Design review of a minibinder against dihydrodipicolinate synthase

Target, a leotiomyceta dihydrodipicolinate synthase or one domain of it: MYYNIPSASGVTLEPEAIASLADVGVRYMKDTSGNGPALTEMLFHRTDRVTTFNGWDTLTFYGLAAGAKGSVWGASNIIPELSMELWDAMASNDLVKGRQLWAKIWPVCKFLESHNYAAAVKTGMGLRGWYTGGNRKPFKLLGETDKEKLRTILKDAGVQVA

Starting binder, 70 residues: SARRYRLRNATPLELVKRAIKAFQALMGRDIGPDERVEFRLEDDDLHASAWPIDSDGGEPLPAVIIERTH

Co-folded model of the target and the binder:
């Protein structure tokens, strides 16, 4: 699978160039570029070449509507029930419910991408009352101010908070 | 240790294709859906890493460096 992460890799390929990787046996890509227009071209114009997954959390609703294959994203670790409901609503073409769910899910996704992503996910799992570690090296957690912001966001999303 | 290749006047796309071909040669097969190939451009050289999939996360292949020459 080709991982398209221009901000981390320093490599930027246009959709046509990404699709041409099929010439060397690439069949799958994960788009973590945050570029909605490029994701749309991959999903609607390049599907005969490469199967595209969305890796950009705040594009999840639009990607699902456009037929993107799902990927595990950080929000699904802390709101898995809402993520499953969104998938089911979008797969059944229930856009009314899908929009209602996305209004709740989007603030969680936006918060995660606006902070240290791993720290925010670990903090959110703790707020859900879920086991977050064992003998691993400690992940950095969010500070108390940001933890309380995330608590409010999760409560407003309608999920159980410990 | 890293495996090094040199490409003259290569575009970013040509660097990426060369790295993918190098990993396929190392594996003896095409890149599958479960194999991850990641890239990092440093000072015109493309650094690439791949993780062949197994249940234990697999042992990484030797890193590939495609040196871009002019």
């Amino acid at each position: 699978m080709y991982y398209n992460i221009p901000s981390a890799s320093g490599v930027t390929l246009e959709p046509e160039a990404i699709a041409s990787l099929a010439d060397v046996g690439v069949r799958y890509m994960k788009d973590t570029s945050g570029n909605g227009p490029a994701l749309t071209e991959m999903l609607f114009h390049r599907t005969d070449r490469v199967t595209t997954f969305n890796g950009w959390d705040t594009l999840t609703f639009y990607g699902l509507a456009a037929g993107a294959k799902g990927s595990v994203w950080g929000a699904s670790n802390i709101i898995p029930e809402l993520s499953m409901e969104l998938w089911d609503a979008m797969a059944s073409n229930d856009l009314v419910k899908g929009r209602q769910l996305w209004a709740k899910i989007w603030p969680v996704c936006k918060f995660l991408e606006s902070h240290n992503y791993a720290a925010a996910v670990k903090t959110g799992m703790g707020l859900r009352g879920w086991y977050t570690g064992g003998n691993r090296k400690p992940f950095k957690l969010l500070g108390e101010t940001d933890k309380e912001k995330l608590r409010t966001i999760l409560k407003d999303a309608g999920v159980q908070v410990a | 240790s890293a495996r090094r290749y040199r490409l003259r006047n290569a575009t970013p796309l040509e660097l990426v294709k060369r790295a993918i071909k190098a990993f396929q040669a190392l594996m003896g097969r095409d890149i599958g859906p479960d194999e991850r190939v990641e890239f990092r451009l440093e000072d015109d050289d493309l650094h690439a890493s791949a993780w062949p999939i197994d249940s234990d996360g697999g042992e990484p292949l030797p890193a590939v460096i495609i040196e871009r020459t002019h």

The site had two parts. The binder's first helix lay across a largely hydrophobic patch formed by target Leu13, Ala17, Leu21, Val24 and Val26, with Ser20 and Asp23 as polar neighbours. The binder's second strand paired with the target's N-terminal strand, Met1 to Tyr3, and reached on to target Ser9.

All structures and changes in binding described here were computed, and none was measured. Each candidate was made from the template, meaning the best design up to that point, and compared with it.

1. The interaction between the target and the L13Q/E38R variant was predicted to suffer badly. In the template, binder Leu13 on the helix rested against target Leu13 and Ala17, while Glu38 on the strand lay against target Tyr3. The variant could not be placed reliably. A polar amide in a hydrophobic patch was a plausible cause, but its effect could not be separated from the charge reversal at position 38.

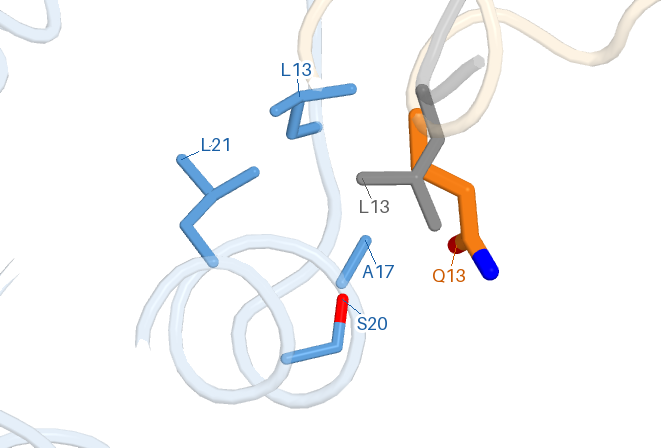
L13Q is shown with the old side chain in gray, the new one in orange, and target Leu13, Ala17, Ser20 and Leu21 in blue. These views use one predicted model apiece and draw its polar contacts as dashes; the text follows the consensus of the predictions, so the two can differ.

2. As modelled, E42D appeared to compromise binding. The mutation shortened an acidic side chain on the binder's strand, and neither form kept a steady contact with the target. Elsewhere, binder Val16 gained a contact with target Leu13, so the contacts did not explain the loss.

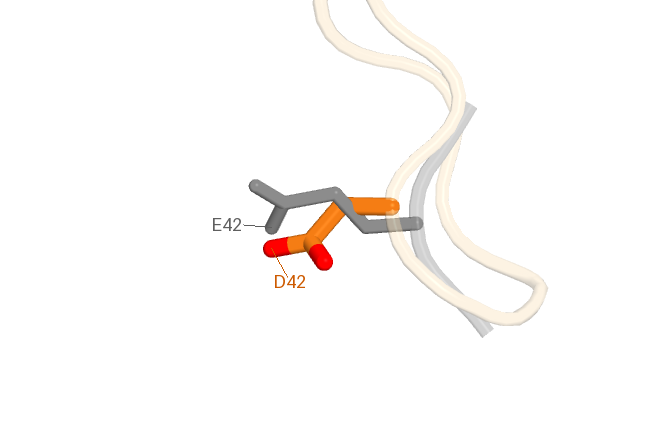
E42D is shown with no target residue near enough to be drawn.

3. For L13F/K17I, predicted binding was sharply down. Binder Lys17 had done several jobs from the helix: it hydrogen-bonded to target Ser20, formed a salt bridge with Asp23 and packed against Ser20, Leu21 and Val24. Isoleucine could supply neither polar interaction, and phenylalanine added bulk where binder Leu13 had fitted. No dependable pose emerged, and either mutation could have contributed.

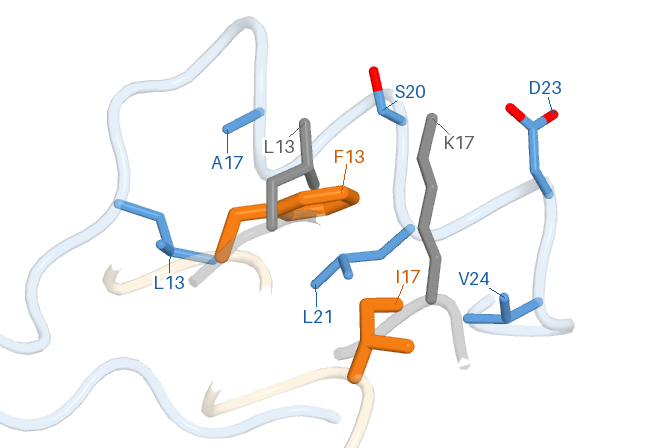
L13F/K17I is shown beside target Leu13, Ala17, Ser20, Leu21, Asp23 and Val24.

4. Modelling V16I suggested essentially unchanged binding. Val16 on the binder's helix touched target Leu21, and the larger isoleucine reached target Leu13 as well. The patch apparently had room for another methyl group without rewarding it, and the template kept valine.

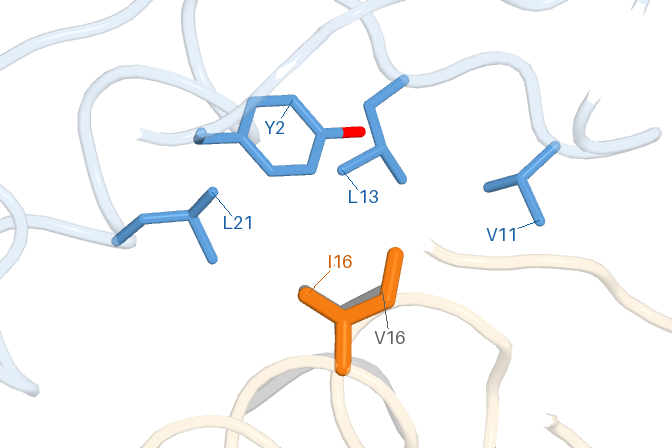
V16I is shown among target Tyr2, Val11, Leu13 and Leu21.

5. The computed interaction with the R36W variant was about the same. Arginine and tryptophan both lay against target Tyr3 from this strand position. The long stem of arginine may already have offered the tyrosine as much useful surface as an indole ring could, and the mutation was not kept.

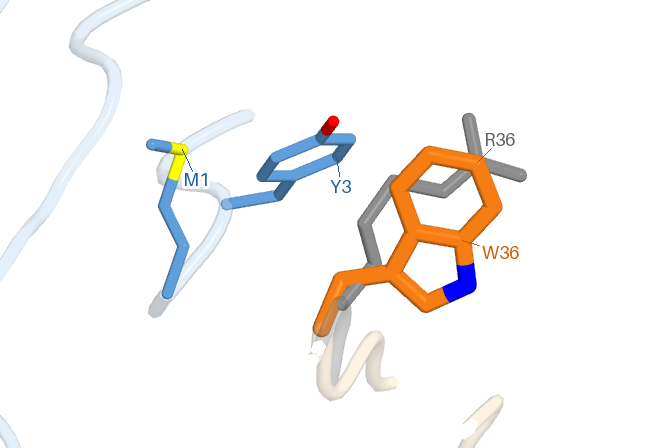
R36W is shown next to target Met1 and Tyr3.

6. In the prediction, P12I/L13F/K17E appeared to compromise binding severely. Along the binder's helix, Pro12 had only grazed target Leu13, binder Leu13 had sat in the hydrophobic patch, and Lys17 had paired with target Asp23. The variant had no trustworthy placement. An acid facing Asp23 was a likely liability, though this candidate did not isolate it.

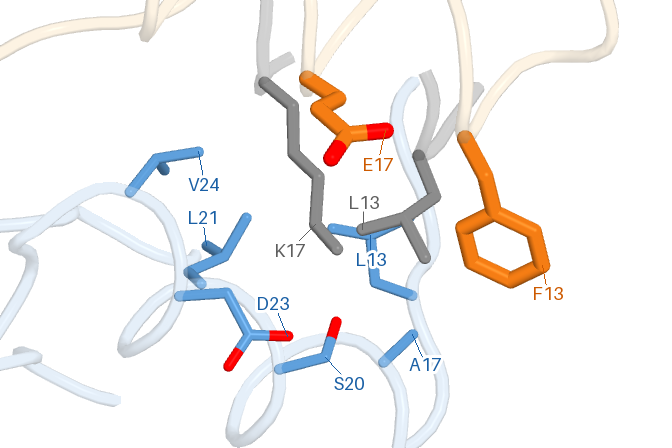
L13F and K17E are shown with the variant laid onto the earlier design's pose, beside target Leu13, Ala17, Ser20, Leu21, Asp23 and Val24.

7. The call for L41F was that predicted binding went down. Leu41 on the binder's strand had made a backbone hydrogen bond with target Ser9. Phenylalanine could in principle make the same bond, so its ring may have been awkward to accommodate, but the pose was too uncertain to tell.

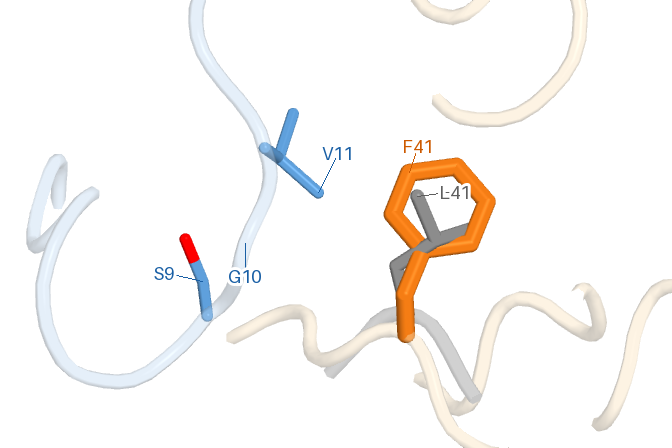
L41F is shown near target Ser9, Gly10 and Val11.

8. Modelling K17E alone suggested much poorer binding. The helix lysine that had engaged target Ser20 and Asp23 became an acid, and the binder no longer settled into a clear position. Replacing a salt bridge with repulsion was a reasonable explanation, although losing the lysine might have been enough by itself.

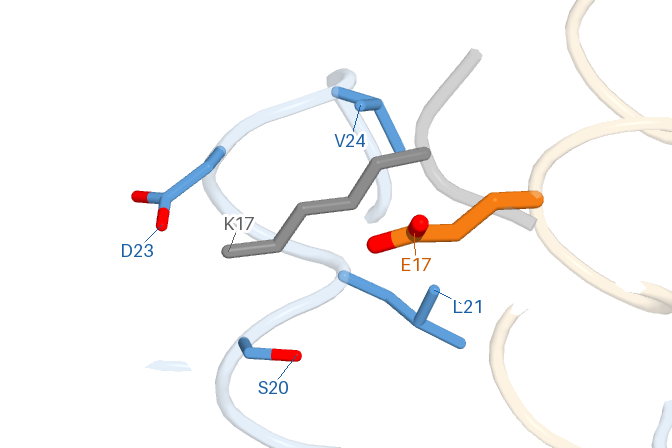
K17E is shown facing target Ser20, Leu21, Asp23 and Val24.

9. The interaction with the K17H variant was predicted to suffer heavily. Again no reliable pose was found. Histidine is shorter than lysine and mostly neutral, so a negative charge was not needed to do the damage. Binder position 17 probably depended on both lysine's reach across target Leu21 and Val24 and its positive tip near Asp23.

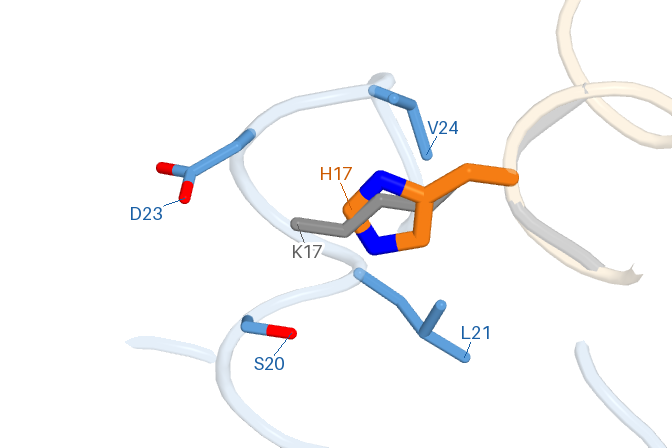
K17H is shown with target Ser20, Leu21, Asp23 and Val24.

10. According to the model, P12E appeared to boost binding. Proline, near the start of the binder's helix, had hardly met target Leu13, whereas glutamate hydrogen-bonded to the backbone of target Thr12. A loop can leave backbone amides free for a carboxylate, and this new bond plausibly accounted for the gain. The candidate became the template.

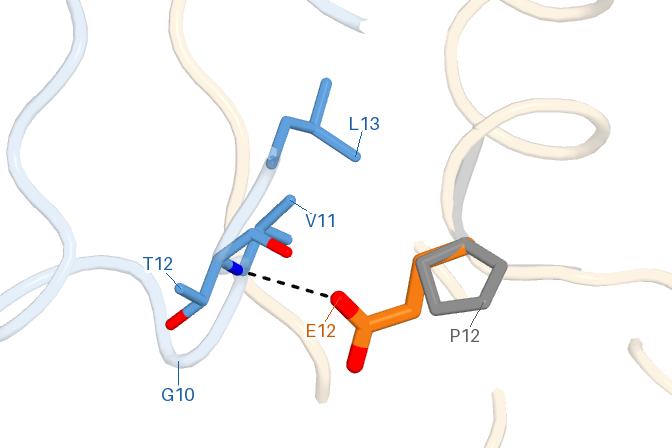
P12E is shown alongside target Gly10, Val11, Thr12 and Leu13.

11. For Q24L/L41F, computed binding was far down. Gln24 on the binder's helix had hydrogen-bonded to the backbone of target Val24; leucine, unable to do so, leaned on target Met1. Binder Phe41 met target Val11 in place of the backbone bond to Ser9. The pose shifted, bringing binder Ile20 and Ile31 against target Met1 and binder Phe39 against target Tyr3. Meanwhile binder Gly32 and Glu35 lost their backbone bonds to Met1, and binder Pro33 left target Tyr28. The new packing seemed a poor exchange for the hydrogen bonds.

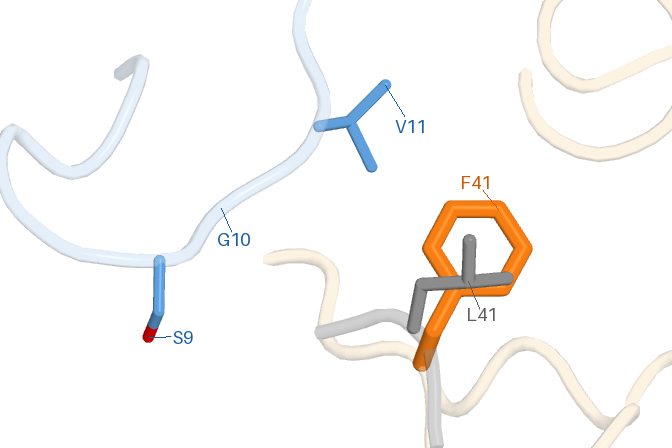
L41F from this candidate is shown with target Ser9, Gly10 and Val11.

12. The calculation for I20P/E38M suggested far weaker binding. Binder Ile20 had nestled among target Leu21, Val24 and Val26, and Glu38 had touched target Tyr3. The variant gave no credible pose. Proline within a helix removes a backbone hydrogen bond and tends to kink it, making I20P the likelier culprit, though neither mutation was tested alone.

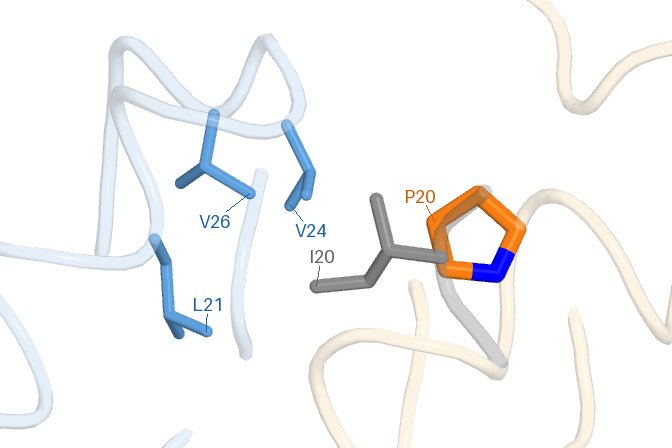
I20P is shown against target Leu21, Val24 and Val26.

13. The modelled interaction with the K17I/E38P variant suffered greatly. Isoleucine removed the amine that had engaged target Ser20 and Asp23, while proline, which suits strand pairing poorly, replaced the glutamate beside target Tyr3. The binder's placement became uncertain. This matched the earlier replacements of Lys17, but the proline's share was unknown.

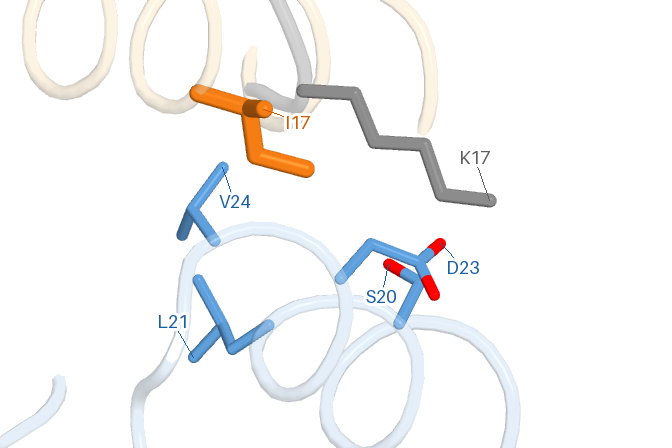
K17I is shown opposite target Ser20, Leu21, Asp23 and Val24.

14. As computed, E12M/V37E/F39L appeared to weaken binding drastically. Methionine gave up the carboxylate that had bonded to target Thr12. On the binder's strand, a charge replaced Val37, whose backbone had paired with target Met1 and Tyr3, and leucine replaced the Phe39 ring that had lain against target Tyr2. With no dependable pose, the loss could not be assigned to any one of them.

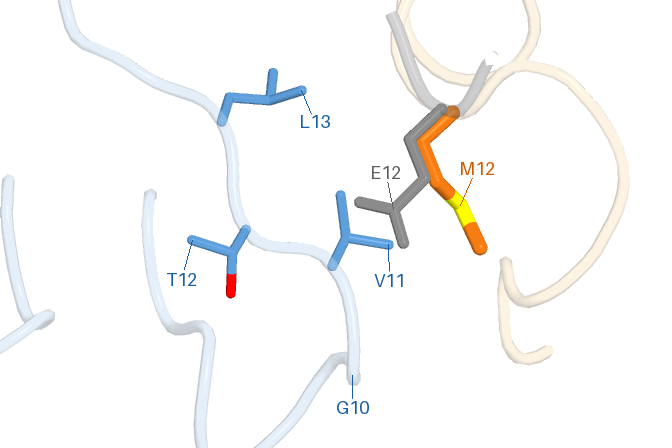
E12M is shown by target Gly10, Val11, Thr12 and Leu13.

15. The prediction for D30K/E35H was that binding went down. Asp30, in a binder loop, had only brushed target Gly25, whereas lysine brought a positive charge close to target Arg27. His35 on the binder's strand kept the backbone bond to target Met1. Repulsion from Arg27 was the more evident explanation, though a cost from histidine was not excluded.

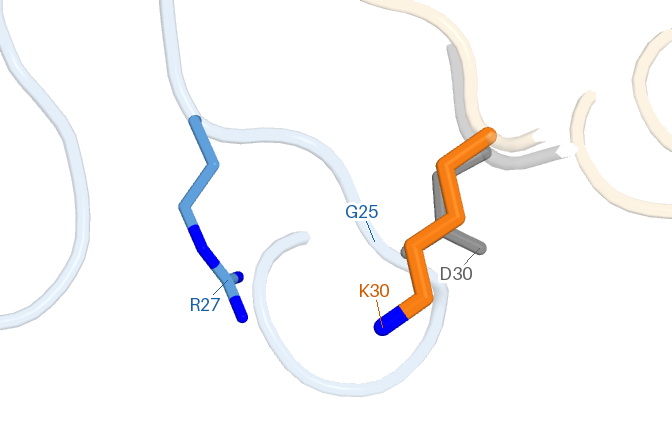
D30K is shown near target Gly25 and Arg27.

16. Modelling L13V/R40L suggested poorer binding. The shorter valine on the binder's helix still reached target Ala17 but no longer target Leu13, and binder Ile20 lost contact with target Leu21. On the strand, Leu40 packed against target Ser9, where arginine had only skimmed Ala8 and Ser9. Thinner packing under the helix probably outweighed that addition.

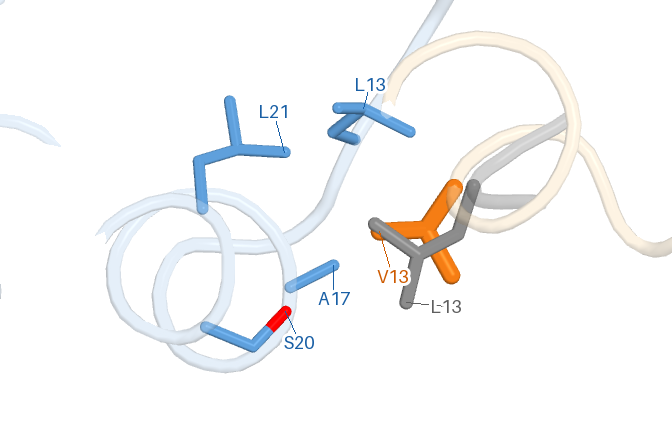
L13V is shown with target Leu13, Ala17, Ser20 and Leu21.

17. The interaction with the I20M/D30T/E38L variant was predicted to suffer. Binder Met20 kept target Val24 and Val26 but lost Leu21. Binder Thr30 remained marginal to target Gly25, and Leu38 lay against target Tyr3 as glutamate had. The lost contact hinted that branched isoleucine filled the patch better than flexible methionine, although the three mutations were not separated.

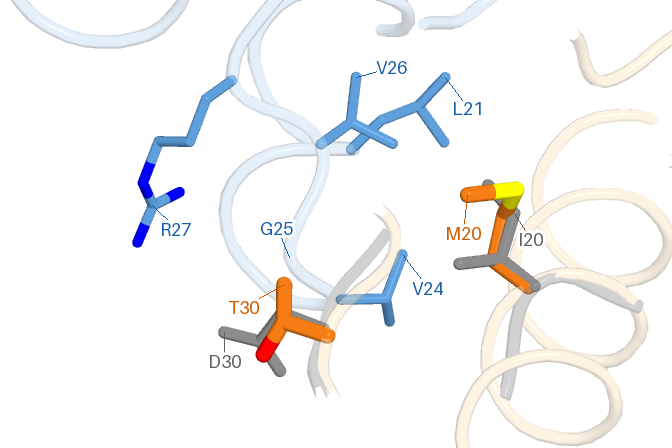
I20M and D30T are shown with target Leu21, Val24, Gly25, Val26 and Arg27.

18. In the model, E12L/V37L appeared to boost binding. Binder Leu12 traded the hydrogen bond to target Thr12 for packing against Val11 and Leu13, and binder Val16 also reached target Leu13. Binder Leu37 kept the backbone bonds to target Met1 and Tyr3 and added packing against Met1. Wider hydrophobic coverage with the strand pairing intact was the likely benefit, though neither mutation could be credited alone. Both entered the template, with Leu12 replacing Glu12.

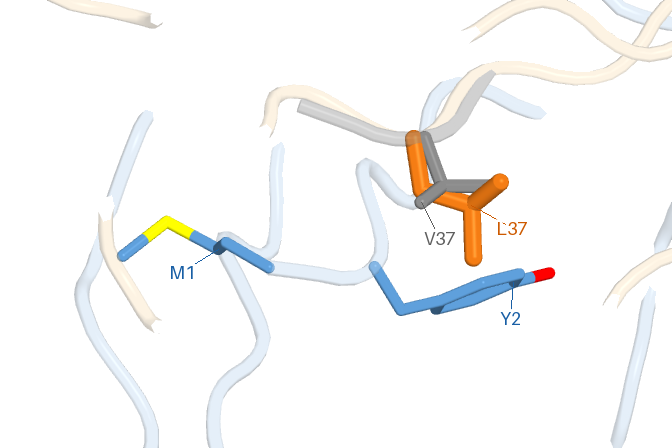
V37L is shown beside target Met1 and Tyr2.

19. For F23L/E35V/D43G, predicted binding was up. Binder positions 23, in the helix, and 43, in a loop, had no lasting target contact before or after, and Val35 kept the backbone bond to target Met1. Elsewhere, binder Leu37 gained target Tyr2 and binder Ile53 gained target Tyr3, while binder Val16 lost target Leu21 and binder Glu38 lost Tyr3. Valine's preference for strands may have helped, but the contacts gave no clear cause. All three mutations were kept.

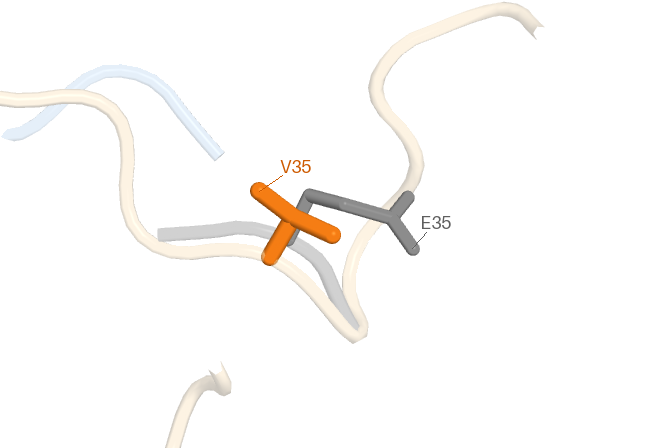
E35V is shown without target residues, none being close enough to draw.

The best design was candidate 19: SARRYRLRNATLLELVKRAIKALQALMGRDIGPDVRLEFRLEGDDLHASAWPIDSDGGEPLPAVIIERTH

It differed from the start by P12L/F23L/E35V/V37L/D43G. Its predicted binding was far better than that of the starting binder, and its interface was modelled with confidence.

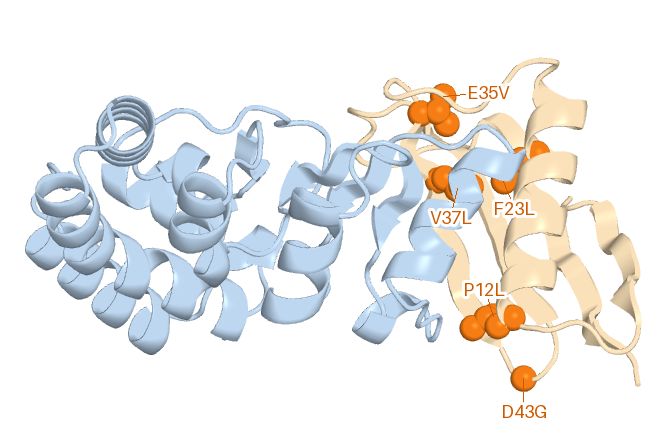
The whole final complex is shown with the target in pale blue, the binder in pale orange and the side chains that differ from the start as orange spheres.

On the binder's helix, the predictions favored lysine at position 17, reaching target Ser20 and Asp23; every candidate that replaced it fared far worse. Around it they favored aliphatic side chains over the hydrophobic patch: leucine at 13, valine or isoleucine at 16, and isoleucine at 20. Position 12 did well when it engaged the target loop, either as glutamate or, together with V37L, as leucine. The best design also retained Gln24 and its hydrogen bond to target Val24.

Along the binder's loop and strand, the predictions favored intact backbone pairing from positions 32, 35, 37 and 41 to target Met1, Tyr3 and Ser9. The best design had valine at 35, with Leu37 and Phe39 against target Tyr2, and Arg36 and Ile53 against target Tyr3. Single mutations argued against glutamate or histidine at binder position 17, phenylalanine at 41 and aspartate at 42. Combined mutations argued, less firmly, against proline inside the helix or strand, a polar, smaller or bulkier residue at 13, an acid at 37, and a positive charge near target Arg27.